The target is a DUF1433 domain-containing protein from Bacillaceae.

Target sequence: MNQNNDKYDKETISKANEVTKSFIENNYKGVQSIELEEPYQSPMGAMTVDGKVNSKGGFSITINEDFTVAGISIEEGFPDEKDECKEKFCDY

Starting minibinder sequence: VEEFFEATKGPRKVTVRFLDKDGDYWKAIIARDGNTVYIILFKDLKGGVLEFVRYEVLDASDKDKIKEVFGPSSSALLDLIFIKIEKLQ

This is the structural model for those sequences.
């Protein structure tokens, strides 16, 4: 019996959620709420977390196997980057 | 370029920020109009300055050419790109 009924165990899911939340909070202005969906494996194998910020700003973030952020896509309504984070990802 | 400007009016675009394998930061704006995908790629420079790198007008089904725009990027980034192109439809 394996508790992992999909491709990610509970520790991995928890860390993916933690990284996603920390990344957004440290890189973007005016973050009041973050809604996360369960991490999933995208068609080419990447770990992806979808969500919304402030109940309206949609995003998708892909996370490398070492739990670093590969990239983030943001949609209309997402808050702006912090000024100091516009040239690089701020620490998360 | 003029087609890109028209395609980015309204909510039919996403902005992608990513870190490549060499440690460089990039910004892409991706818009879609039907089966036509518009991609403008900038490289992040120091001081928050964006360097224009390339502009492409591509068929959404041409995955090889789309991959080529993003160079030797991680599979995680490419997954993100294709998911978003599909959702922009």
């Amino acid at each position: 019996m394996n508790q992992n009924n999909d491709k990610y165990d509970k520790e991995t899911i928890s860390k993916a959620n933690e990284v996603t939340k920390s990344f957004i909070e440290n890189n973007y202005k005016g973050v009041q709420s973050i809604e996360l969906e369960e991490p999933y494996q995208s068609p080419m194998g990447a770990m992806t977390v979808d969500g919304k910020v402030n109940s309206k700003g949609g995003f998708s973030i892909t996370i490398n196997e070492d739990f670093t952020v590969a990239g983030i896509s943001i949609e209309e309504g997402f808050p702006d980057e912090k000024d100091e984070c516009k040239e690089k990802f701020c620490d998360y | 370029v003029e087609e890109f400007f028209e395609a980015t009016k309204g909510p039919r675009k996403v902005t992608v920020r990513f870190l490549d394998k060499d440690g460089d930061y990039w910004k892409a704006i991706i818009a879609r109009d039907g089966n036509t995908v518009y991609i403008i790629l900038f490289k992040d420079l120091k001081g928050g300055v964006l360097e224009f790198v390339r502009y492409e007008v591509l068929d959404a089904s041409d995955k090889d050419k789309i991959k080529e725009v993003f160079g030797p990027s991680s599979s995680a980034l490419l997954d993100l790109i294709f998911i978003k192109i599909e959702k922009l439809q």

All structures and binding effects described here are computed, not measured.

## Step 1: F18R

Which tag fits the F18R variant against the starting design: better, worse or tie?

Prediction: Far worse, so the starting design remains the running best.

Binder Phe18, in the first strand, only grazes target Ala70, Gly71 and Phe89. With arginine, the binder cannot be placed reliably on the target. A charge may be unwelcome in these nonpolar surroundings, or the ring may support the binder's own fold.

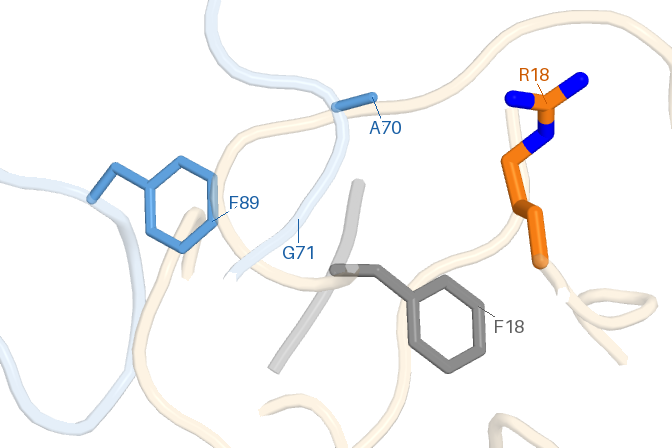
F18R laid onto the earlier pose, with the old side chain gray, the new one orange, and target Ala70, Gly71 and Phe89 blue. Dashes in these pictures mark polar contacts in a single prediction; the text follows the consensus of the predictions, so the two can differ.

## Step 2: T15I and L77Y

Should T15I and L77Y go into the affinity-maturation round?

Prediction: Optional; modelled binding seems unaffected, and neither is kept.

Binder position 15 rests against target Ile74 and shares a backbone hydrogen bond with it, whether it holds threonine or isoleucine. In the binder's third helix, Leu77 and Tyr77 both merely brush target Thr62. A preserved backbone bond and a marginal contact plausibly explain the tie.

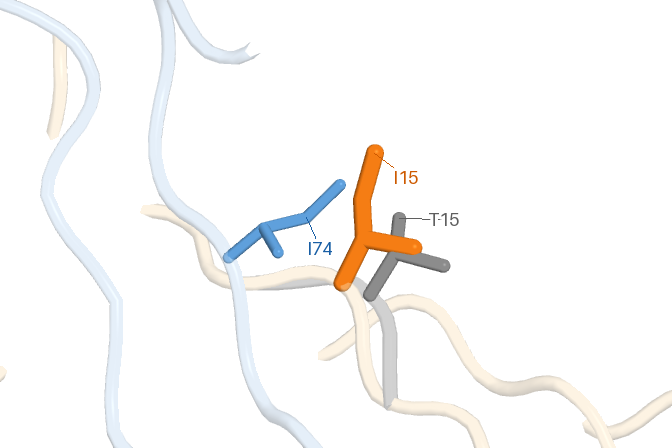
T15I beside target Ile74.

## Step 3: K46H

Would swapping the running best for the K46H variant improve our hit?

Prediction: No, it's a lateral change, and Lys46 stays.

In the binder's third strand, histidine leans on target Glu87, which lysine hardly reaches. Elsewhere, binder Ile83 loses its packing against target Pro43, so small changes may cancel out.

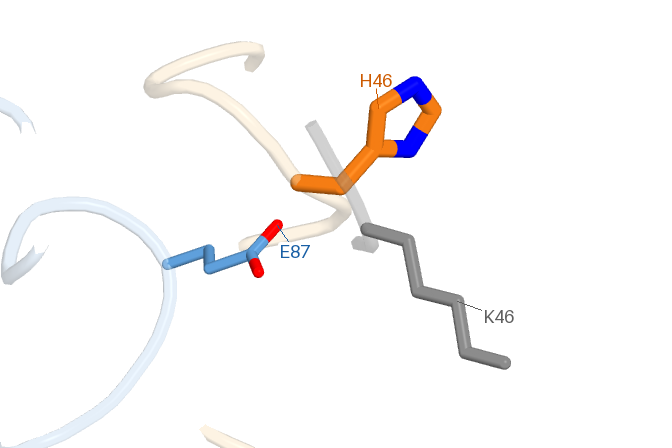
K46H beside target Glu87.

## Step 4: V16I and S75K

Is the variant with V16I and S75K better, worse or a tie?

Prediction: A tie, leaving the running best unchanged.

Binder Ile16, in the first strand, sits against target Ser73 as valine does. In the binder's third helix, Lys75 skims target Met44 much like serine. Neither larger side chain finds a new partner.

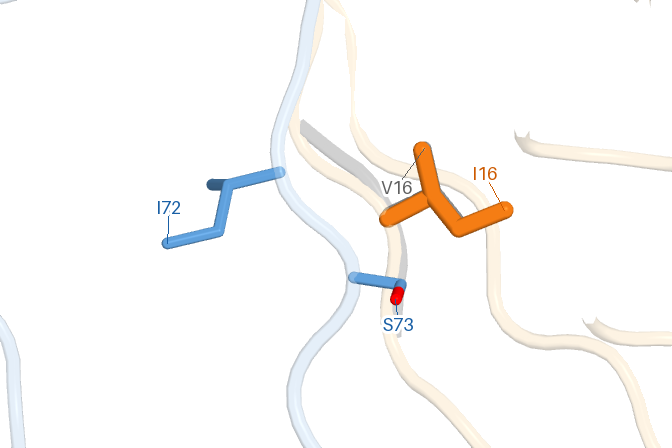
V16I with target Ile72 and Ser73.

## Step 5: G48R and D79V

Do G48R and D79V belong in the affinity-maturation round?

Prediction: No; together they are expected to undermine binding severely, and both are dropped.

Binder Asp79, in the third helix, hydrogen-bonds to the backbone of target Met44, Gly45 and Ala46, which a valine side chain cannot do. Binder Gly48, in the fourth strand, lies near target Glu87. The variant yields no trustworthy model of the complex. Losing the aspartate is a likely cause, but replacing a tiny glycine with arginine could also contribute.

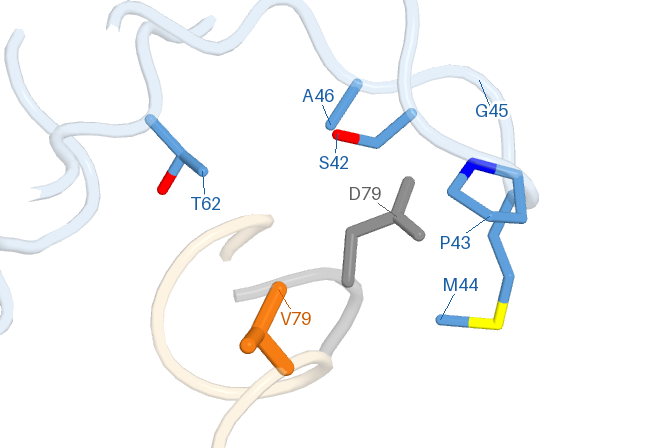
D79V laid onto the earlier pose, with target Ser42, Met44, Gly45 and Ala46.

## Step 6: Y25K

Would the Y25K variant give us a better hit than the running best?

Prediction: Yes, an improvement, and it becomes the running best.

Binder Tyr25, in the second strand, lies against target Lys88 and Phe89. Lysine keeps those contacts, reaches target Glu87, forms a salt bridge with Glu81 and hydrogen-bonds to the backbone of Cys85 and Lys86. A flexible chain may fit this patch better than a rigid ring, even though binder Leu19 and Gly47 lose backbone bonds to the target.

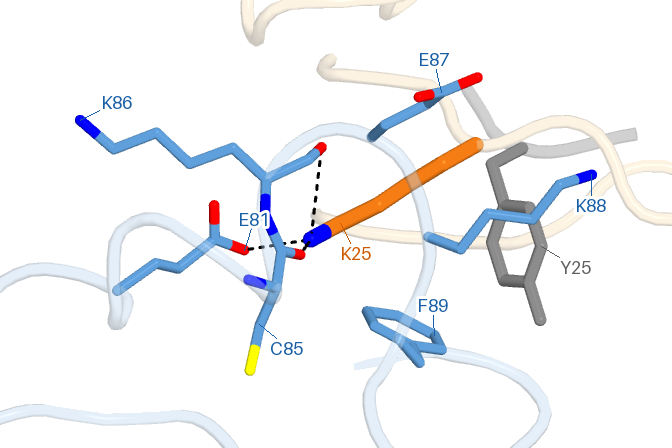
Y25K with target Glu81 and Cys85 through Phe89.

## Step 7: V16I and K84N

How would you tag the variant with V16I and K84N: better, worse or tie?

Prediction: Better, and both mutations are carried forward.

In the binder's third helix, Lys84 hydrogen-bonds to target Ser60, whereas the shorter, neutral Asn84 bonds to target Ser73. Binder Ile16 keeps valine's contact with that same Ser73, and the backbone bonds of binder Leu19 and Gly47 return. Since V16I is part of a tie in step 4, asparagine seems the likelier contributor, but it is not tested alone.

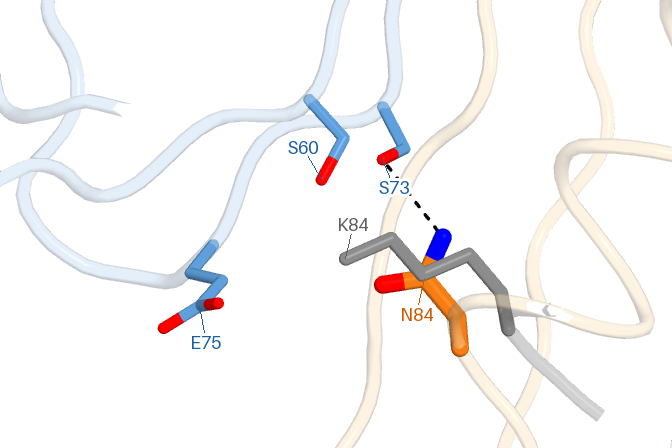
K84N with target Ser60, Ser73 and Glu75.

## Step 8: I16Q and K25R

Should affinity maturation take up I16Q and K25R?

Prediction: No; they seem to weaken modelled binding, so Ile16 and Lys25 stay.

Binder Gln16 hydrogen-bonds to target Ser73 and the Ile74 backbone. Binder Arg25 retains the salt bridge to target Glu81 but gives up packing along Glu87 to Phe89. The binder also slides: its Arg17 replaces Thr15 opposite target Ile74, and its Leu19 now pairs with target Ile72. This slipped strand pairing may cost more than the new bonds provide, though either mutation could be responsible.

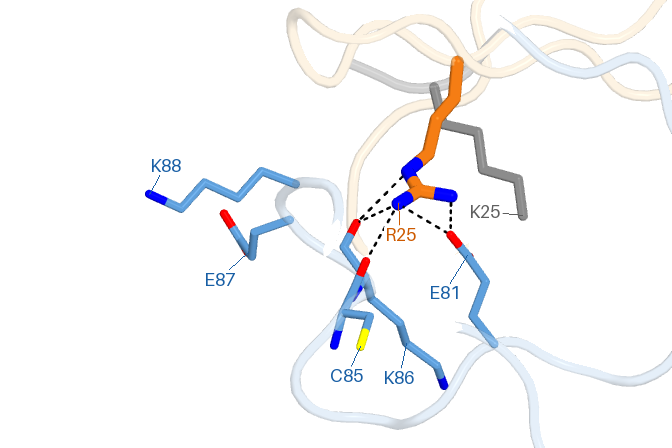
K25R, with the old binder laid onto the new pose, near target Glu81 and Cys85 through Lys88.

## Step 9: D79F and L80S

Would adding D79F and L80S to the running best improve our hit?

Prediction: No, a setback, and neither is kept.

Binder Phe79 touches target Met44, Ala46 and Thr62 but cannot replace the aspartate's hydrogen bonds. Binder Leu80 covers target Ser60, Thr62, Gly71 and Ile72, a strand surface that little serine leaves mostly bare. Lost polar bonds, lost packing or both could explain the decline.

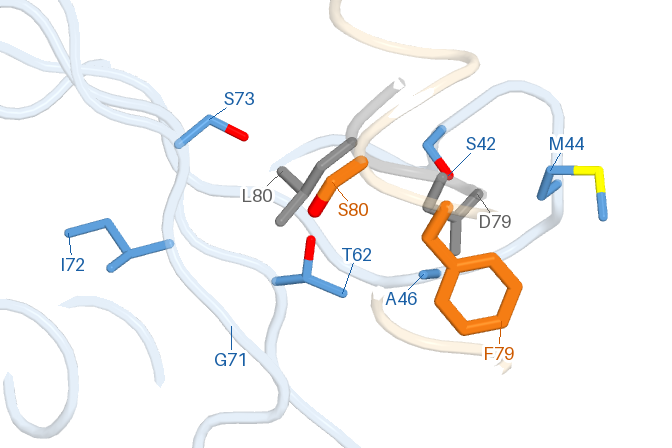
D79F and L80S with target Met44, Ala46, Thr62, Gly71 and Ile72.

## Step 10: K25L

Better, worse or tie: where does the K25L variant fall?

Prediction: Better, making it the running best.

Binder Leu25 still nestles against target Glu87, Lys88 and Phe89, but lacks lysine's salt bridge to Glu81 and bond to the Cys85 backbone. Binder Arg17 picks up the latter bond, and binder Lys87 gains a salt bridge to target Glu75. With leucine ahead of lysine and lysine ahead of tyrosine, aliphatic packing appears to matter more here than charge.

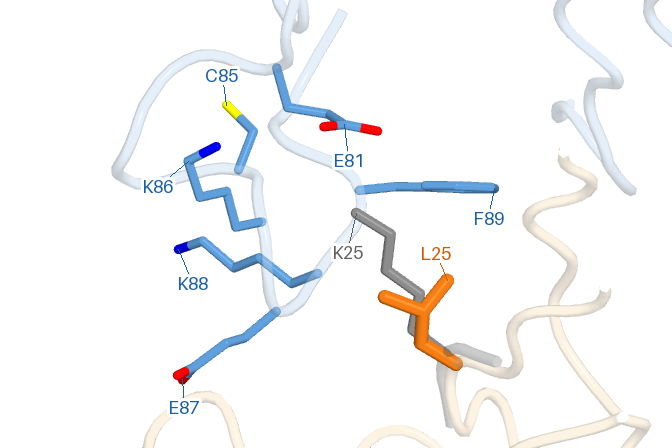
K25L with target Glu81 and Cys85 through Phe89.

## Step 11: I83F and K87N

Should I83F and K87N enter the affinity-maturation round?

Prediction: No; computed binding suffers greatly, and both are left out.

In the binder's third helix, position 83 trades contact with target Pro43 for Ser60. Binder Lys87 makes salt bridges to target Asp50 and Glu75 and a hydrogen bond to Ser60, while Asn87 has no lasting partner. Removing a positive charge near these acids probably hurts, although the bulky ring may share the blame.

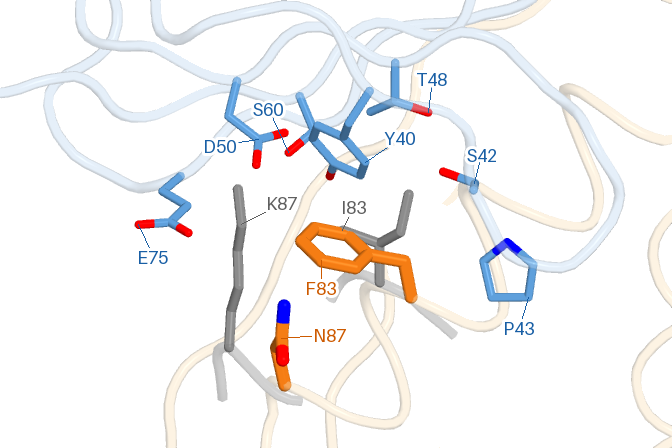
I83F and K87N with target Pro43, Asp50, Ser60 and Glu75.

## Step 12: V14L

Would trading the running best for the V14L variant improve our hit?

Prediction: No, it's a setback, so Val14 stays.

Binder Val14, in the first strand, contacts target Ser73; leucine meets Glu75 instead. Contacts along the binder's third helix are both gained and lost, offering no clear explanation. Valine's stronger preference for strands may play a part.

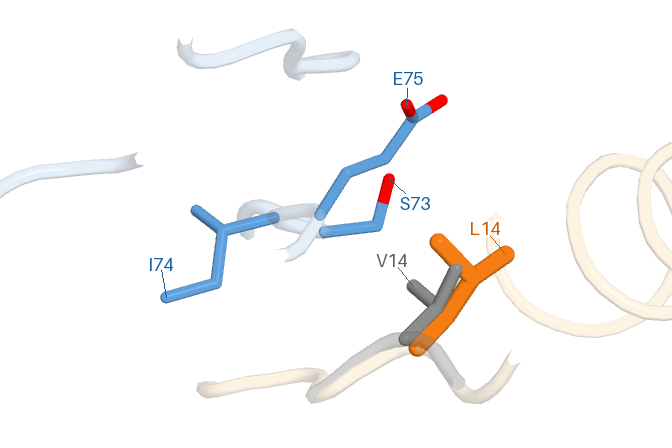
V14L with target Ser73, Ile74 and Glu75.

## Step 13: P11L and D44I

Which tag suits the variant with P11L and D44I: better, worse or tie?

Prediction: Better, and both join the running best.

In a binder loop, Pro11 grazes target Glu76, and Leu11 makes no consistent contact. In the binder's third strand, Ile44 lies against target Glu87 as aspartate does, but may relieve repulsion between like charges. Binder Ala76 also regains its hydrogen bond to target Thr62, and binder Asp79 its bonds to target Gly45 and Ala46. Neither mutation can be credited separately.

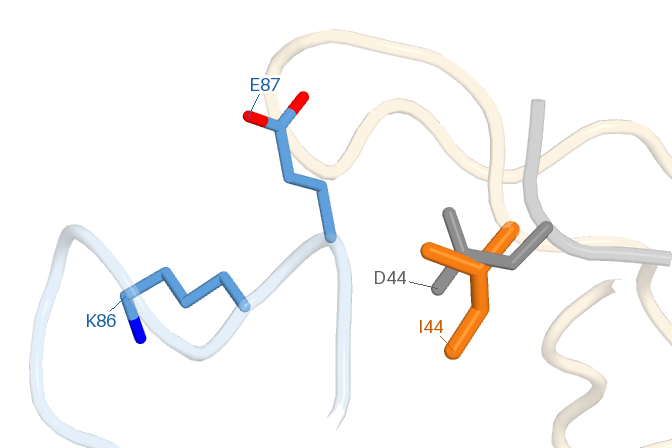
D44I beside target Lys86 and Glu87.

## Step 14: T15E

Is T15E worth including in the affinity-maturation round?

Prediction: Optional; binding is expected to hold steady, and Thr15 stays.

Binder Glu15 preserves the backbone bond and packing with target Ile74. As in step 2, this position seems to work mainly through its backbone.

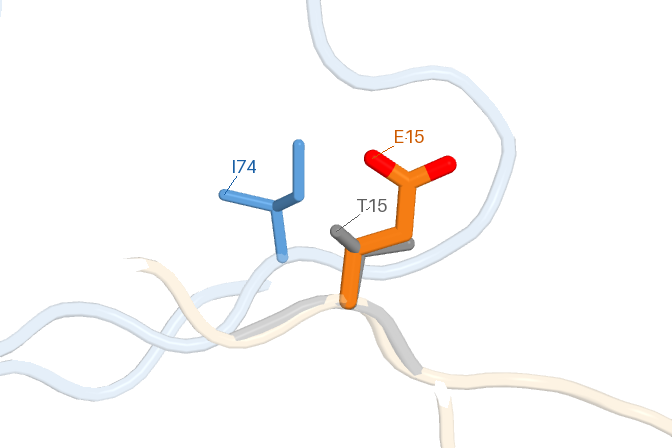
T15E beside target Ile74.

## Step 15: L19F

Would the L19F variant be a better hit than the running best?

Prediction: No, it loses ground and is set aside.

Either side chain at binder position 19 touches target Phe89, but with phenylalanine the backbone hydrogen bond to target Ala70 disappears. The larger ring may push this end of the first strand away from its partner.

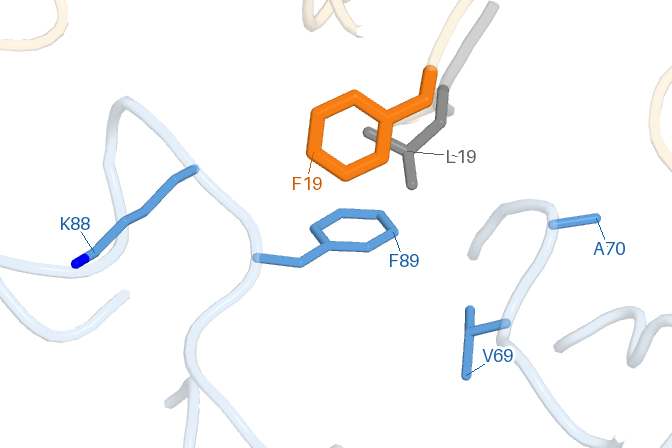
L19F with target Val69, Ala70, Lys88 and Phe89.

## Step 16: I44W

Does the I44W variant come out better, worse or tied?

Prediction: Tied, so Ile44 remains.

Binder Trp44 keeps the contact with target Glu87, extends onto Lys86 and hydrogen-bonds to its backbone. The extra contacts bring no clear gain, suggesting that size matters little among these uncharged side chains.

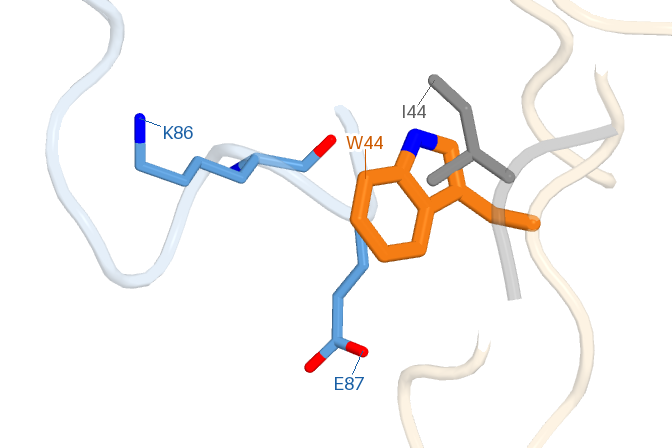
I44W beside target Lys86 and Glu87.

## Step 17: I83M

Should I83M go forward into affinity maturation?

Prediction: Optional; computed binding hardly moves, and Ile83 is retained.

Binder Ile83 now only skims target Tyr40, Ser42, Thr48 and Ser60. Methionine settles against target Thr48, but ordering its flexible chain may offset that gain.

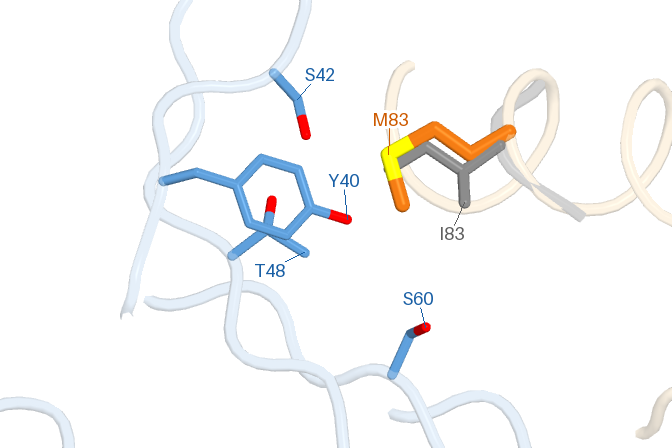
I83M with target Tyr40, Ser42, Thr48 and Ser60.

## Step 18: G47I

Would replacing the running best with the G47I variant improve our hit?

Prediction: No, it's a sideways move, and Gly47 stays.

This binder loop residue hydrogen-bonds to target Glu87 through its backbone. Isoleucine does the same, and its side chain adds no contact.

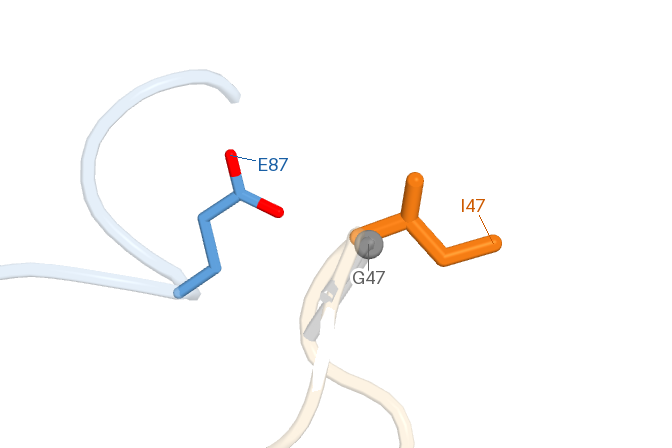
G47I beside target Glu87.

## The overall best and what the target wants

The overall best comes from step 13. It differs from the start by P11L, V16I, Y25L, D44I and K84N, is predicted to bind far better, and has a confidently modelled interface.

Final sequence: VEEFFEATKGLRKVTIRFLDKDGDLWKAIIARDGNTVYIILFKILKGGVLEFVRYEVLDASDKDKIKEVFGPSSSALLDLIFINIEKLQ

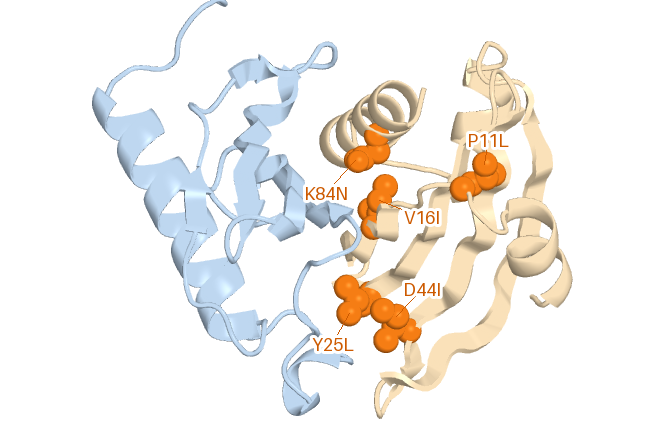
The final complex, with the target pale blue, the binder pale orange and side chains that differ from the start as orange spheres.

The predictions favor a binder strand whose positions 15, 17 and 19 pair backbone to backbone with target Ile74, Ile72 and Ala70. Binder position 15 tolerates varied side chains, while Arg17 adds a salt bridge to target Glu81. Binder Val14, Phe18 and Leu19 each outperform the replacement tried.

Against the target loop from Glu87 to Phe89, they favor leucine at binder position 25 and, less certainly, a hydrophobic residue over an acid at 44.

In the binder's third helix, the favored set is Asp79 for the target backbone from Met44 to Ala46, Leu80 for the strand surface, Asn84 for target Ser73 and Lys87 near target Ser60 and its acidic neighbors. These helix preferences all rest on paired mutations.

The predictions argue against extra bulk at binder positions 14 and 19, arginine at 18, changes that slip the strand pairing, and stripping the helix of its polar anchors or leucine packing.